# Side-chain swaps in an antibody Fv against a DUF2283 protein

Target, a DUF2283 domain-containing protein from Euryarchaeota: MEISYDPKYDVMYIKFSDAKIVDTVEVDEGIIIDYGEHGEIVGIEIINASVRIKPKPLSEITIKIEEQAAP

Starting antibody Fv: VH: EVQLVQSGAEVKKPGASVKVSCKASGYTFTKYSMHWVRQAPGQGLEWIGYIYLRSGVTTYARKFQGRVTMTADTSTSTVYMELSSLRSEDTAVYYCARADIEVGGGFDYWGQGTLVTVSS VL: DVQVTQSPSSLSASVGDRVTITCRSSQSLQTFQRGNLLSWYLHKPGKAPQLLIYEASNRASGVPDRFSGSGSGTDFTLTISSLQPEDFATYYCQQLLLNPFTFGQGTKVEIK

Co-folded model of the target and the binder:
């Protein structure tokens, strides 16, 4: 998974795979999902990202993997 | 040979509804979205909305929200656009157009246009 | 809404002339995966529009190489390097980034 942000154009992309994009759907204003041939999500594009991700769009990214509960 | 064939011209009174059809052939119907665009006399092109045929999801320009409904019949490869509460300013030629991701979502094939005239 | 504004609104030209039409968007049309989402169309009275350029700079299939598109972000140009008799028409740009997918007001290219 790769997260990219272009401050010149204020666009963010979250890339999940290198599959060919066969369709795109705007699911909310400025939130666009790219789909692959098998219905999988290839990526998410966020237009005007600084407005939509108000607090701090890309100053820090923390990936937290929650611990699986022991049986 | 991709073809989009639209229904014939319509004359309507203010307050009525019109339903324009667009029959597709020559390609896999559900692979593409279908857009509707109109041109009033002496005016430019105006985008109305689209239907995404894989899921049936529709998206309309805010100007037409509440007055337009787009539907599809996959068994006949036909898309419909219904516009209600017609006014004289809705007089226009209405086009269906296929959008193709391979050309950036550009409208690579268009129907022949359907003239809708709204007059009292 | 994203507005796209064409300049000029009309122009007169002779066969063989180089013609330049501009389209300016109220916000950037740049994307990461799909380039700049701007298309150009040719429209003649009584006919359906014809796609000329997609993603700002790519010619659609069957479009002569005298047509070229350029630009990025907010500023885009359609160039016809040597105008032919069949090129007298109205040209439209369209942004395909955000709903509504707006067209420019059109540029009419007429015989001088």
């Amino acid at each position: 998974m790769e997260i990219s942000y272009d401050p010149k154009y204020d666009v963010m992309y979250i890339k999940f795979s290198d599959a060919k994009i066969v369709d795109t759907v705007e699911v909310d204003e400025g939130i666009i999902i790219d789909y692959g041939e098998h219905g999988e999500i290839v990526g998410i594009e966020i237009i005007n990202a600084s407005v939509r991700i108000k607090p701090k769009p890309l100053s820090e990214i923390t990936i937290k993997i929650e611990e699986q509960a022991a049986p | 040979e991709v073809q989009l064939v639209q229904s014939g011209a319509e004359v309507k009174k203010p307050g009525a509804s019109v339903k324009v059809s667009c029959k597709a052939s020559g390609y896999t119907f559900t692979k593409y979205s279908m857009h509707w665009v109109r041109q009033a006399p002496g005016q430019g092109l105006e985008w109305i909305g689209y239907i995404y045929l894989r899921s049936g999801v529709t998206t309309y320009a805010r100007k037409f929200q509440g007055r337009v409904t787009m539907t599809a019949d996959t068994s006949t490869s036909t898309v419909y656009m219904e516009l209600s509460s017609l006014r004289s300013e809705d007089t226009a030629v209405y086009y269906c157009a296929r959008a193709d991701i391979e050309v950036g979502g550009g409208f690579d094939y268009w129907g022949q246009g359907t003239l809708v005239t709204v007059s009292s | 809404d994203v507005q796209v504004t064409q300049s000029p609104s009309s122009l007169s030209a002779s066969v063989g002339d180089r013609v330049t039409i501009t389209c300016r968007s109220s916000q950037s049309l740049q994307t990461f995966q799909r380039g700049n989402l701007l298309s150009w169309y040719l429209h003649k009275p009584g006919k359906a529009p014809q796609l000329l350029i997609y993603e700002a700079s790519n010619r659609a299939s069957g479009v002569p190489d005298r047509f070229s598109g350029s630009g990025s972000g907010t500023d885009f140009t359609l160039t016809i390097s040597s105008l032919q008799p069949e090129d007298f028409a109205t040209y439209y740009c369209q942004q395909l980034l955000l709903n509504p997918f707006t067209f420019g007001q059109g540029t009419k290219v007429e015989i001088k």

The site consists mostly of target strands, with some loop residues. The light chain's CDR-L1 loop covers target Ser4 to Asp6, Tyr9, Val11 to Tyr13 and Glu45, while CDR-L3 meets Glu26 and Ile47. Heavy-chain CDR-H2 and CDR-H3 approach the target stretch from Lys20 to Val25. Numbering is sequential along each chain and follows no antibody scheme. All structures and binding outcomes here are computed, not measured.

## Heavy-chain tyrosine 50 to phenylalanine and light-chain arginine 34 to alanine

This mutant scores far below the starting design. Originally, heavy-chain Tyr50 only grazes target Glu26, whereas light-chain Arg34 rests on target Thr24 and hydrogen-bonds to it. Losing that bond may matter, but the mutant cannot be placed reliably and neither swap is isolated.

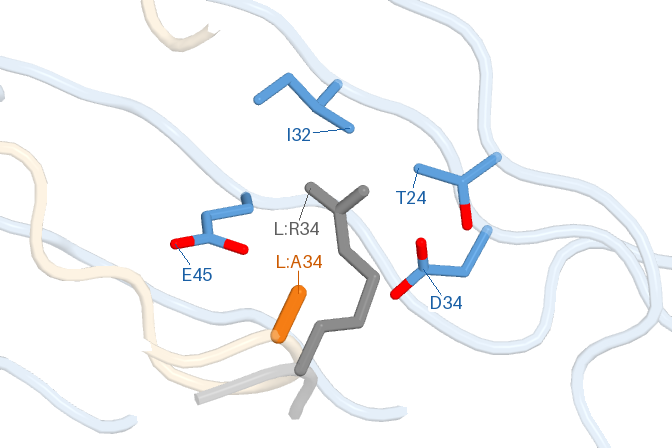
Light-chain arginine 34 to alanine, with the old side chain gray, the new one orange, and target Thr24, Ile32, Asp34 and Glu45 blue. Only one of the repeated predictions is pictured each time, with dashes for its possible hydrogen bonds; a bond that most other predictions lack is treated as absent in the text.

## Light-chain glutamine 30 to asparagine and threonine 31 to tyrosine

Predicted affinity falls sharply from the start, where light-chain Gln30 touches target Tyr9 and light-chain Thr31 touches target Glu45. A bulky tyrosine might crowd the strand, though without a dependable pose either swap could be responsible.

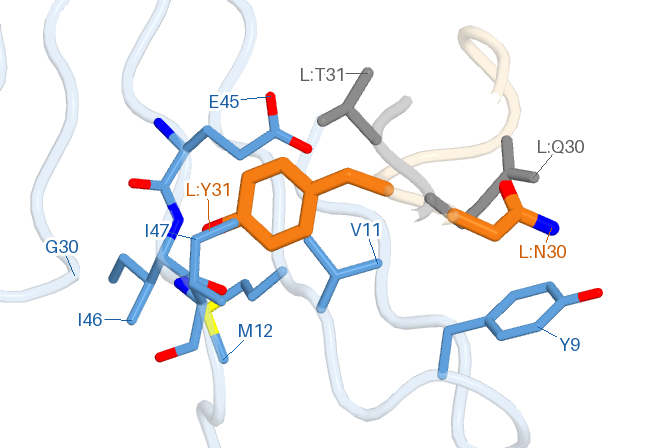
Light-chain glutamine 30 to asparagine and threonine 31 to tyrosine, overlaid on the earlier pose near target Tyr9, Val11 and Glu45.

## Light-chain serine 28 to arginine and phenylalanine 32 to valine

The pair is predicted to weaken binding relative to the start. There, light-chain Ser28 touches target Tyr9, while light-chain Phe32 nestles against target Ser4 to Asp6 and Val11 to Tyr13. Valine may be too small for that surface, but the mutant's placement is uncertain and the arginine could also contribute.

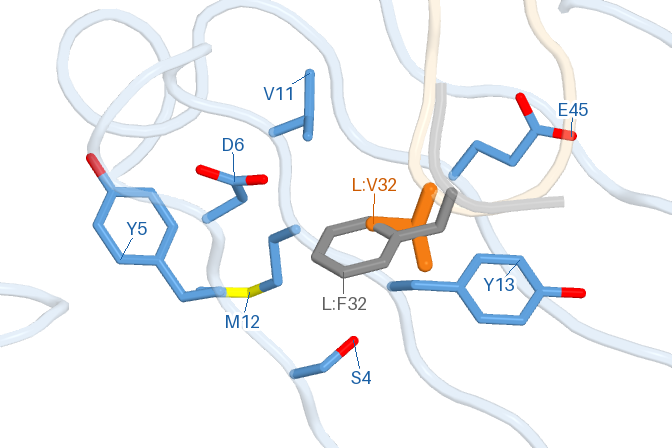
Light-chain phenylalanine 32 to valine, with target Ser4 to Asp6 and Val11 to Tyr13.

## Light-chain glutamine 30 to phenylalanine

Predicted affinity rises, making this mutant the best design so far. Glutamine lies against target Tyr9, and phenylalanine keeps that contact while adding target Val11. A broad, nonpolar ring plausibly suits these aromatic and aliphatic neighbors better than a polar amide does.

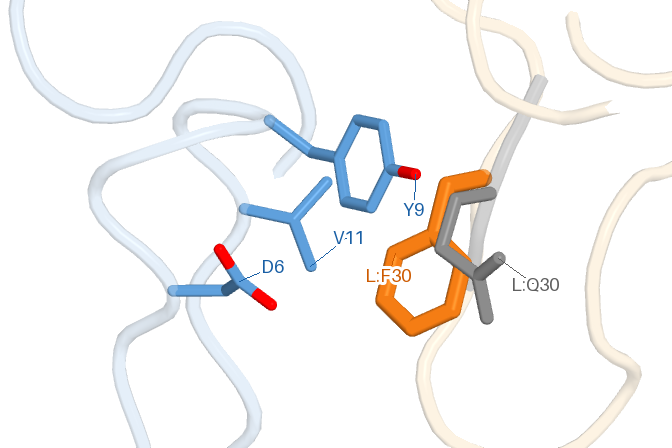
Light-chain glutamine 30 to phenylalanine, with target Asp6, Tyr9 and Val11.

## Light-chain phenylalanine 30 to leucine

This mutant is a poorer predicted binder than the best design so far. Leucine retains target Tyr9 but loses Val11, and a hydrogen bond from light-chain framework Ser72 to target Tyr9 disappears. Hydrophobicity alone seems insufficient without the ring's reach.

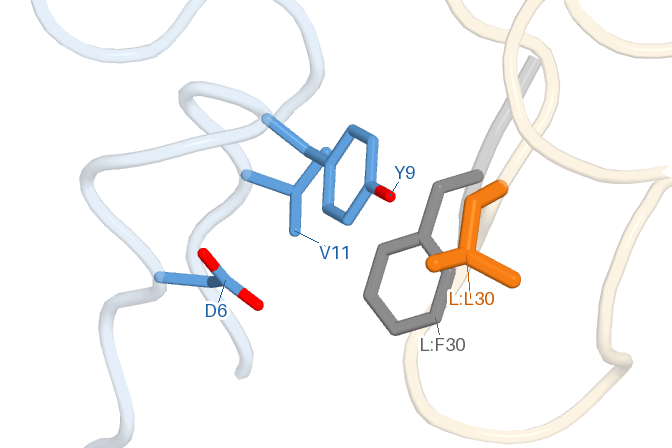
Light-chain phenylalanine 30 to leucine, with target Asp6, Tyr9 and Val11.

## Heavy-chain serine 55 to leucine

The swap is predicted to strengthen binding and joins light-chain Phe30 in the best design so far. Serine at this CDR-H2 position has no lasting contact, whereas leucine reaches target Asp23, Val25 and Tyr35. Nearby, heavy-chain Arg54 gains a salt bridge to target Asp23, and heavy-chain Val57 meets target Val25. The leucine probably buries nonpolar surface and helps seat the loop.

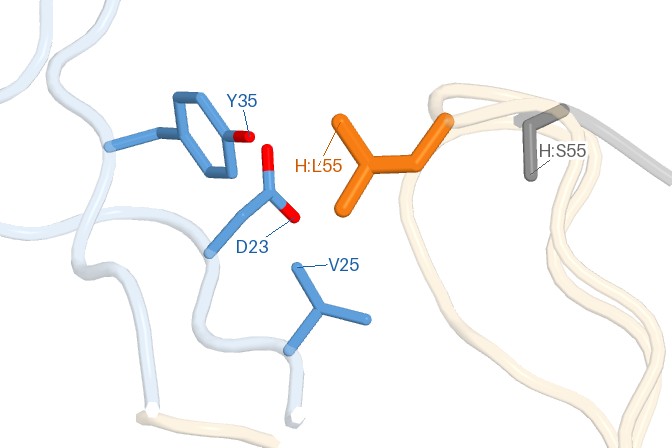
Heavy-chain serine 55 to leucine, with target Asp23, Val25 and Tyr35.

## Light-chain phenylalanine 32 to isoleucine

This mutant scores about level with the best design so far, which stays unchanged. Isoleucine covers the same target residues as phenylalanine and preserves the backbone hydrogen bond to target Glu45. Elsewhere, light-chain contacts are gained and heavy-chain contacts lost. This position apparently does not require a ring.

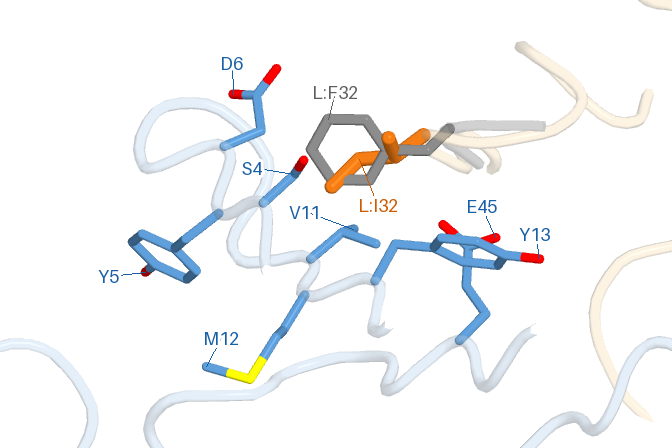
Light-chain phenylalanine 32 to isoleucine, with target Ser4 to Asp6, Val11 to Tyr13 and Glu45.

## Heavy-chain glutamate 102 to glutamine and light-chain glutamine 33 to phenylalanine

Predicted affinity falls below that of the best design so far. Neutral heavy-chain Gln102 loses glutamate's salt bridge to target Lys20. Light-chain Phe33 keeps target Tyr13 and Ile21 and adds Lys15, while light-chain Arg34 gains salt bridges to target Asp34 and Glu45. The lost charge pair, the new ring or both may outweigh these gains.

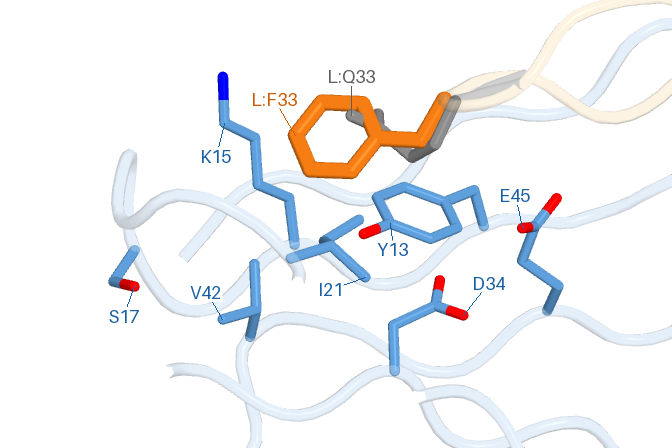
Light-chain glutamine 33 to phenylalanine, with target Tyr13, Lys15 and Ile21.

## Light-chain leucine 98 to lysine

This mutant is a much poorer predicted binder than the best design so far. The CDR-L3 leucine lies against target Glu26 and Ile47. Lysine keeps Ile47 and forms a salt bridge with target Glu29, but also approaches the positively charged target Arg52. Repulsion and a poorer nonpolar fit probably cost more than the salt bridge returns.

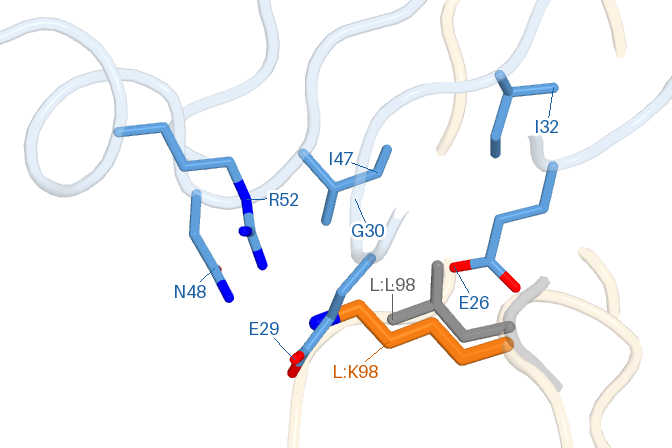
Light-chain leucine 98 to lysine, with target Glu26, Glu29, Ile47 and Arg52.

## Heavy-chain isoleucine 101 to histidine

Predicted affinity hardly moves, and the best design so far keeps isoleucine. Both side chains contact target Ile21, Val22 and Asp23, and histidine adds a hydrogen bond to target Thr24. Losses elsewhere, including the bond from light-chain Ser72 to target Tyr9, may offset it.

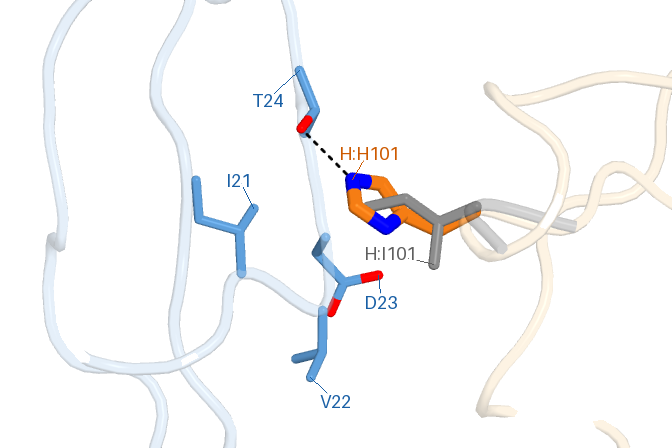
Heavy-chain isoleucine 101 to histidine, with target Ile21 to Thr24.

## Light-chain phenylalanine 30 to tyrosine

The mutant scores about the same as the best design so far and is not carried forward. Either ring rests on target Tyr9 and Val11, suggesting that the ring does the work and the hydroxyl adds little.

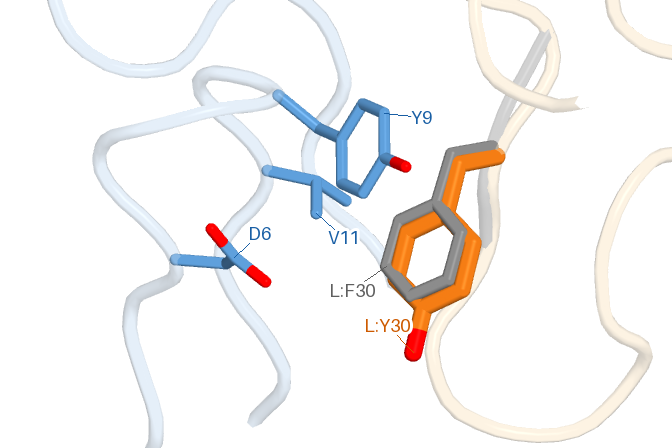
Light-chain phenylalanine 30 to tyrosine, with target Asp6, Tyr9 and Val11.

## Light-chain glutamine 33 to phenylalanine

Made alone on the best design so far, this swap is predicted to weaken binding. The ring keeps glutamine's contacts with target Tyr13 and Ile21 and adds Glu45, while heavy-chain Ile101 loses target Ile21. A polar amide may suit this partly charged surface better. The swap could therefore account for some of the decline seen when it accompanies heavy-chain Gln102.

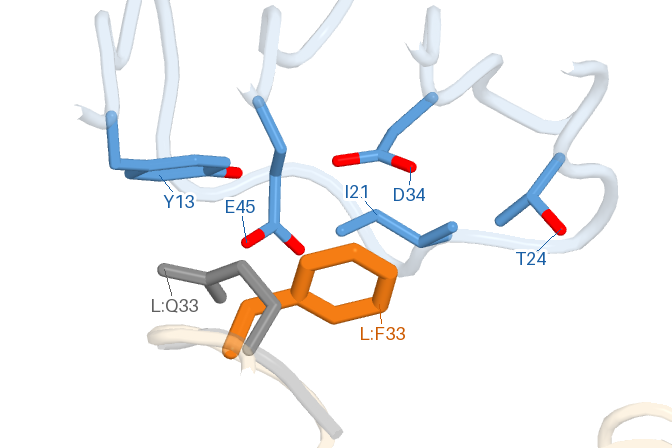
Light-chain glutamine 33 to phenylalanine, with target Tyr13, Ile21 and Glu45.

## Heavy-chain glutamate 102 to tryptophan and light-chain arginine 34 to asparagine

This mutant scores below the best design so far. Heavy-chain Trp102 trades the salt bridge with target Lys20 for contact with Thr24, and the short light-chain Asn34 loses arginine's hold on that threonine. Light-chain Leu98 also leaves target Glu26 and Ile47. Lost polar pairings are a plausible cause, but the swaps cannot be separated.

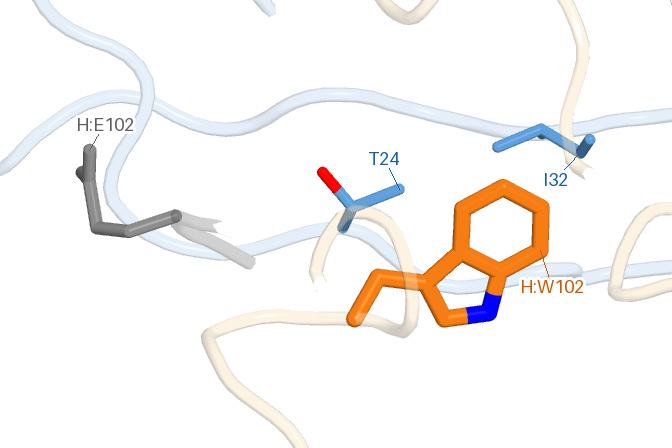
Heavy-chain glutamate 102 to tryptophan, with the old binder overlaid on the new pose near target Thr24 and Ile32.

## Light-chain glutamine 27 to histidine

Predicted affinity falls relative to the best design so far. Histidine preserves glutamine's hydrogen bond to target Asn48 and also lies against that residue, so the local contacts do not explain the result. Elsewhere, light-chain Ser72 and Leu98 lose target Tyr9 and Glu26, respectively.

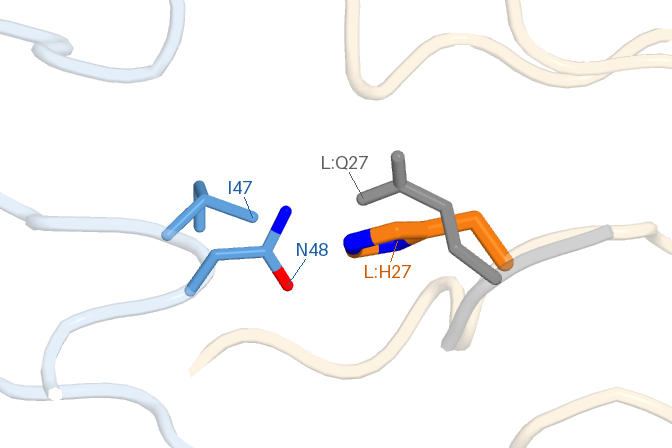
Light-chain glutamine 27 to histidine, with target Ile47 and Asn48.

## Light-chain phenylalanine 30 to glycine

The glycine mutant is a poorer predicted binder than the best design so far. Without a side chain, it only skims target Tyr9 and Val11, which the ring covers. A new salt bridge from light-chain Arg34 to target Glu45 apparently cannot compensate.

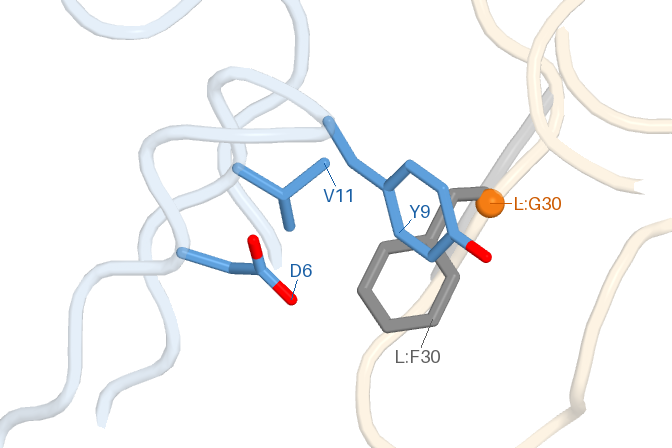
Light-chain phenylalanine 30 to glycine, with target Asp6, Tyr9 and Val11.

## Heavy-chain arginine 54 to histidine

Predicted binding is essentially unchanged, so the best design so far retains arginine. Its packing and salt bridge with target Asp23 give way to a hydrogen bond from histidine, which seems to serve about as well.

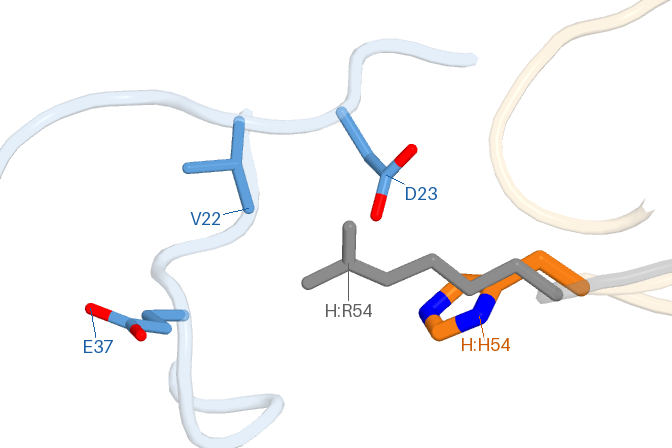
Heavy-chain arginine 54 to histidine, with target Val22, Asp23 and Glu37.

## Heavy-chain tyrosine 52 to leucine and light-chain phenylalanine 32 to isoleucine

This mutant scores above the best design so far, and both swaps are kept. Heavy-chain Leu52 still touches target Asp23 but lacks tyrosine's hydrogen bond, while light-chain Ile32 preserves phenylalanine's contacts. Light-chain Phe30 gains target Asp6, yet heavy-chain Leu55 loses target Asp23 and Val25, and heavy-chain Val57 also loses Val25. Since the isoleucine swap alone changes little, the gain likely comes from the leucine or the combination. The contacts offer no clear reason.

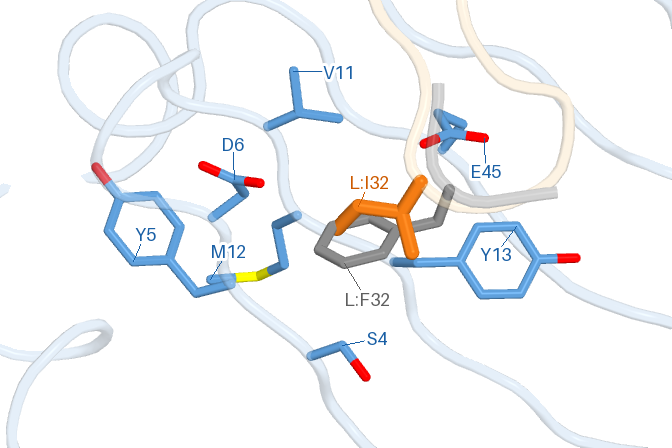
Light-chain phenylalanine 32 to isoleucine, with target Ser4 to Asp6, Val11 to Tyr13 and Glu45.

## What the predictions favor

The best design overall carries heavy-chain Leu52 and Leu55 with light-chain Phe30 and Ile32, and it scores far above the start.

Its sequence: VH: EVQLVQSGAEVKKPGASVKVSCKASGYTFTKYSMHWVRQAPGQGLEWIGYILLRLGVTTYARKFQGRVTMTADTSTSTVYMELSSLRSEDTAVYYCARADIEVGGGFDYWGQGTLVTVSS VL: DVQVTQSPSSLSASVGDRVTITCRSSQSLFTIQRGNLLSWYLHKPGKAPQLLIYEASNRASGVPDRFSGSGSGTDFTLTISSLQPEDFATYYCQQLLLNPFTFGQGTKVEIK

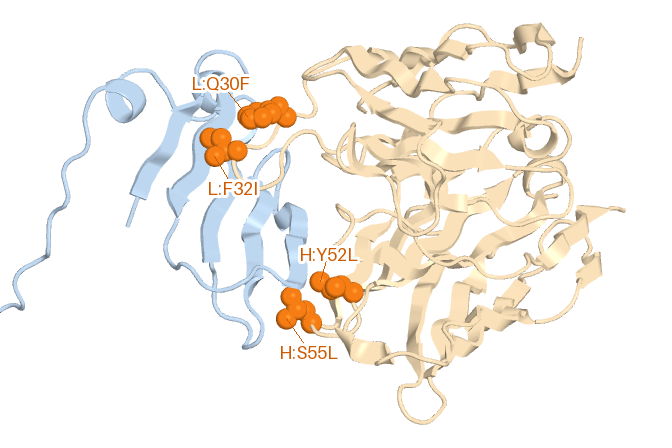
The whole final complex, with the target pale blue, the binder pale orange and side chains that differ from the start as orange spheres.

In the light chain, the predictions favor an aromatic ring at position 30 beside target Tyr9, where phenylalanine and tyrosine are comparable and glutamine, leucine and glycine fall short. Position 32 accepts a sizable hydrophobic residue, isoleucine or phenylalanine, with its backbone hydrogen-bonded to target Glu45. In the heavy chain, they favor leucine at 55 against target Tyr35 and, at least alongside light-chain Ile32, leucine at 52. Heavy-chain position 54 accepts arginine or histidine as a partner for target Asp23.

Heavy-chain Glu102 opposite target Lys20, light-chain Arg34 on target Thr24 and light-chain Thr31 on target Glu45 seem worth keeping, although the evidence comes only from paired swaps. In the light chain, the predictions disfavor histidine at 27, phenylalanine at 33 and especially lysine at 98, where leucine avoids bringing a positive charge near target Arg52.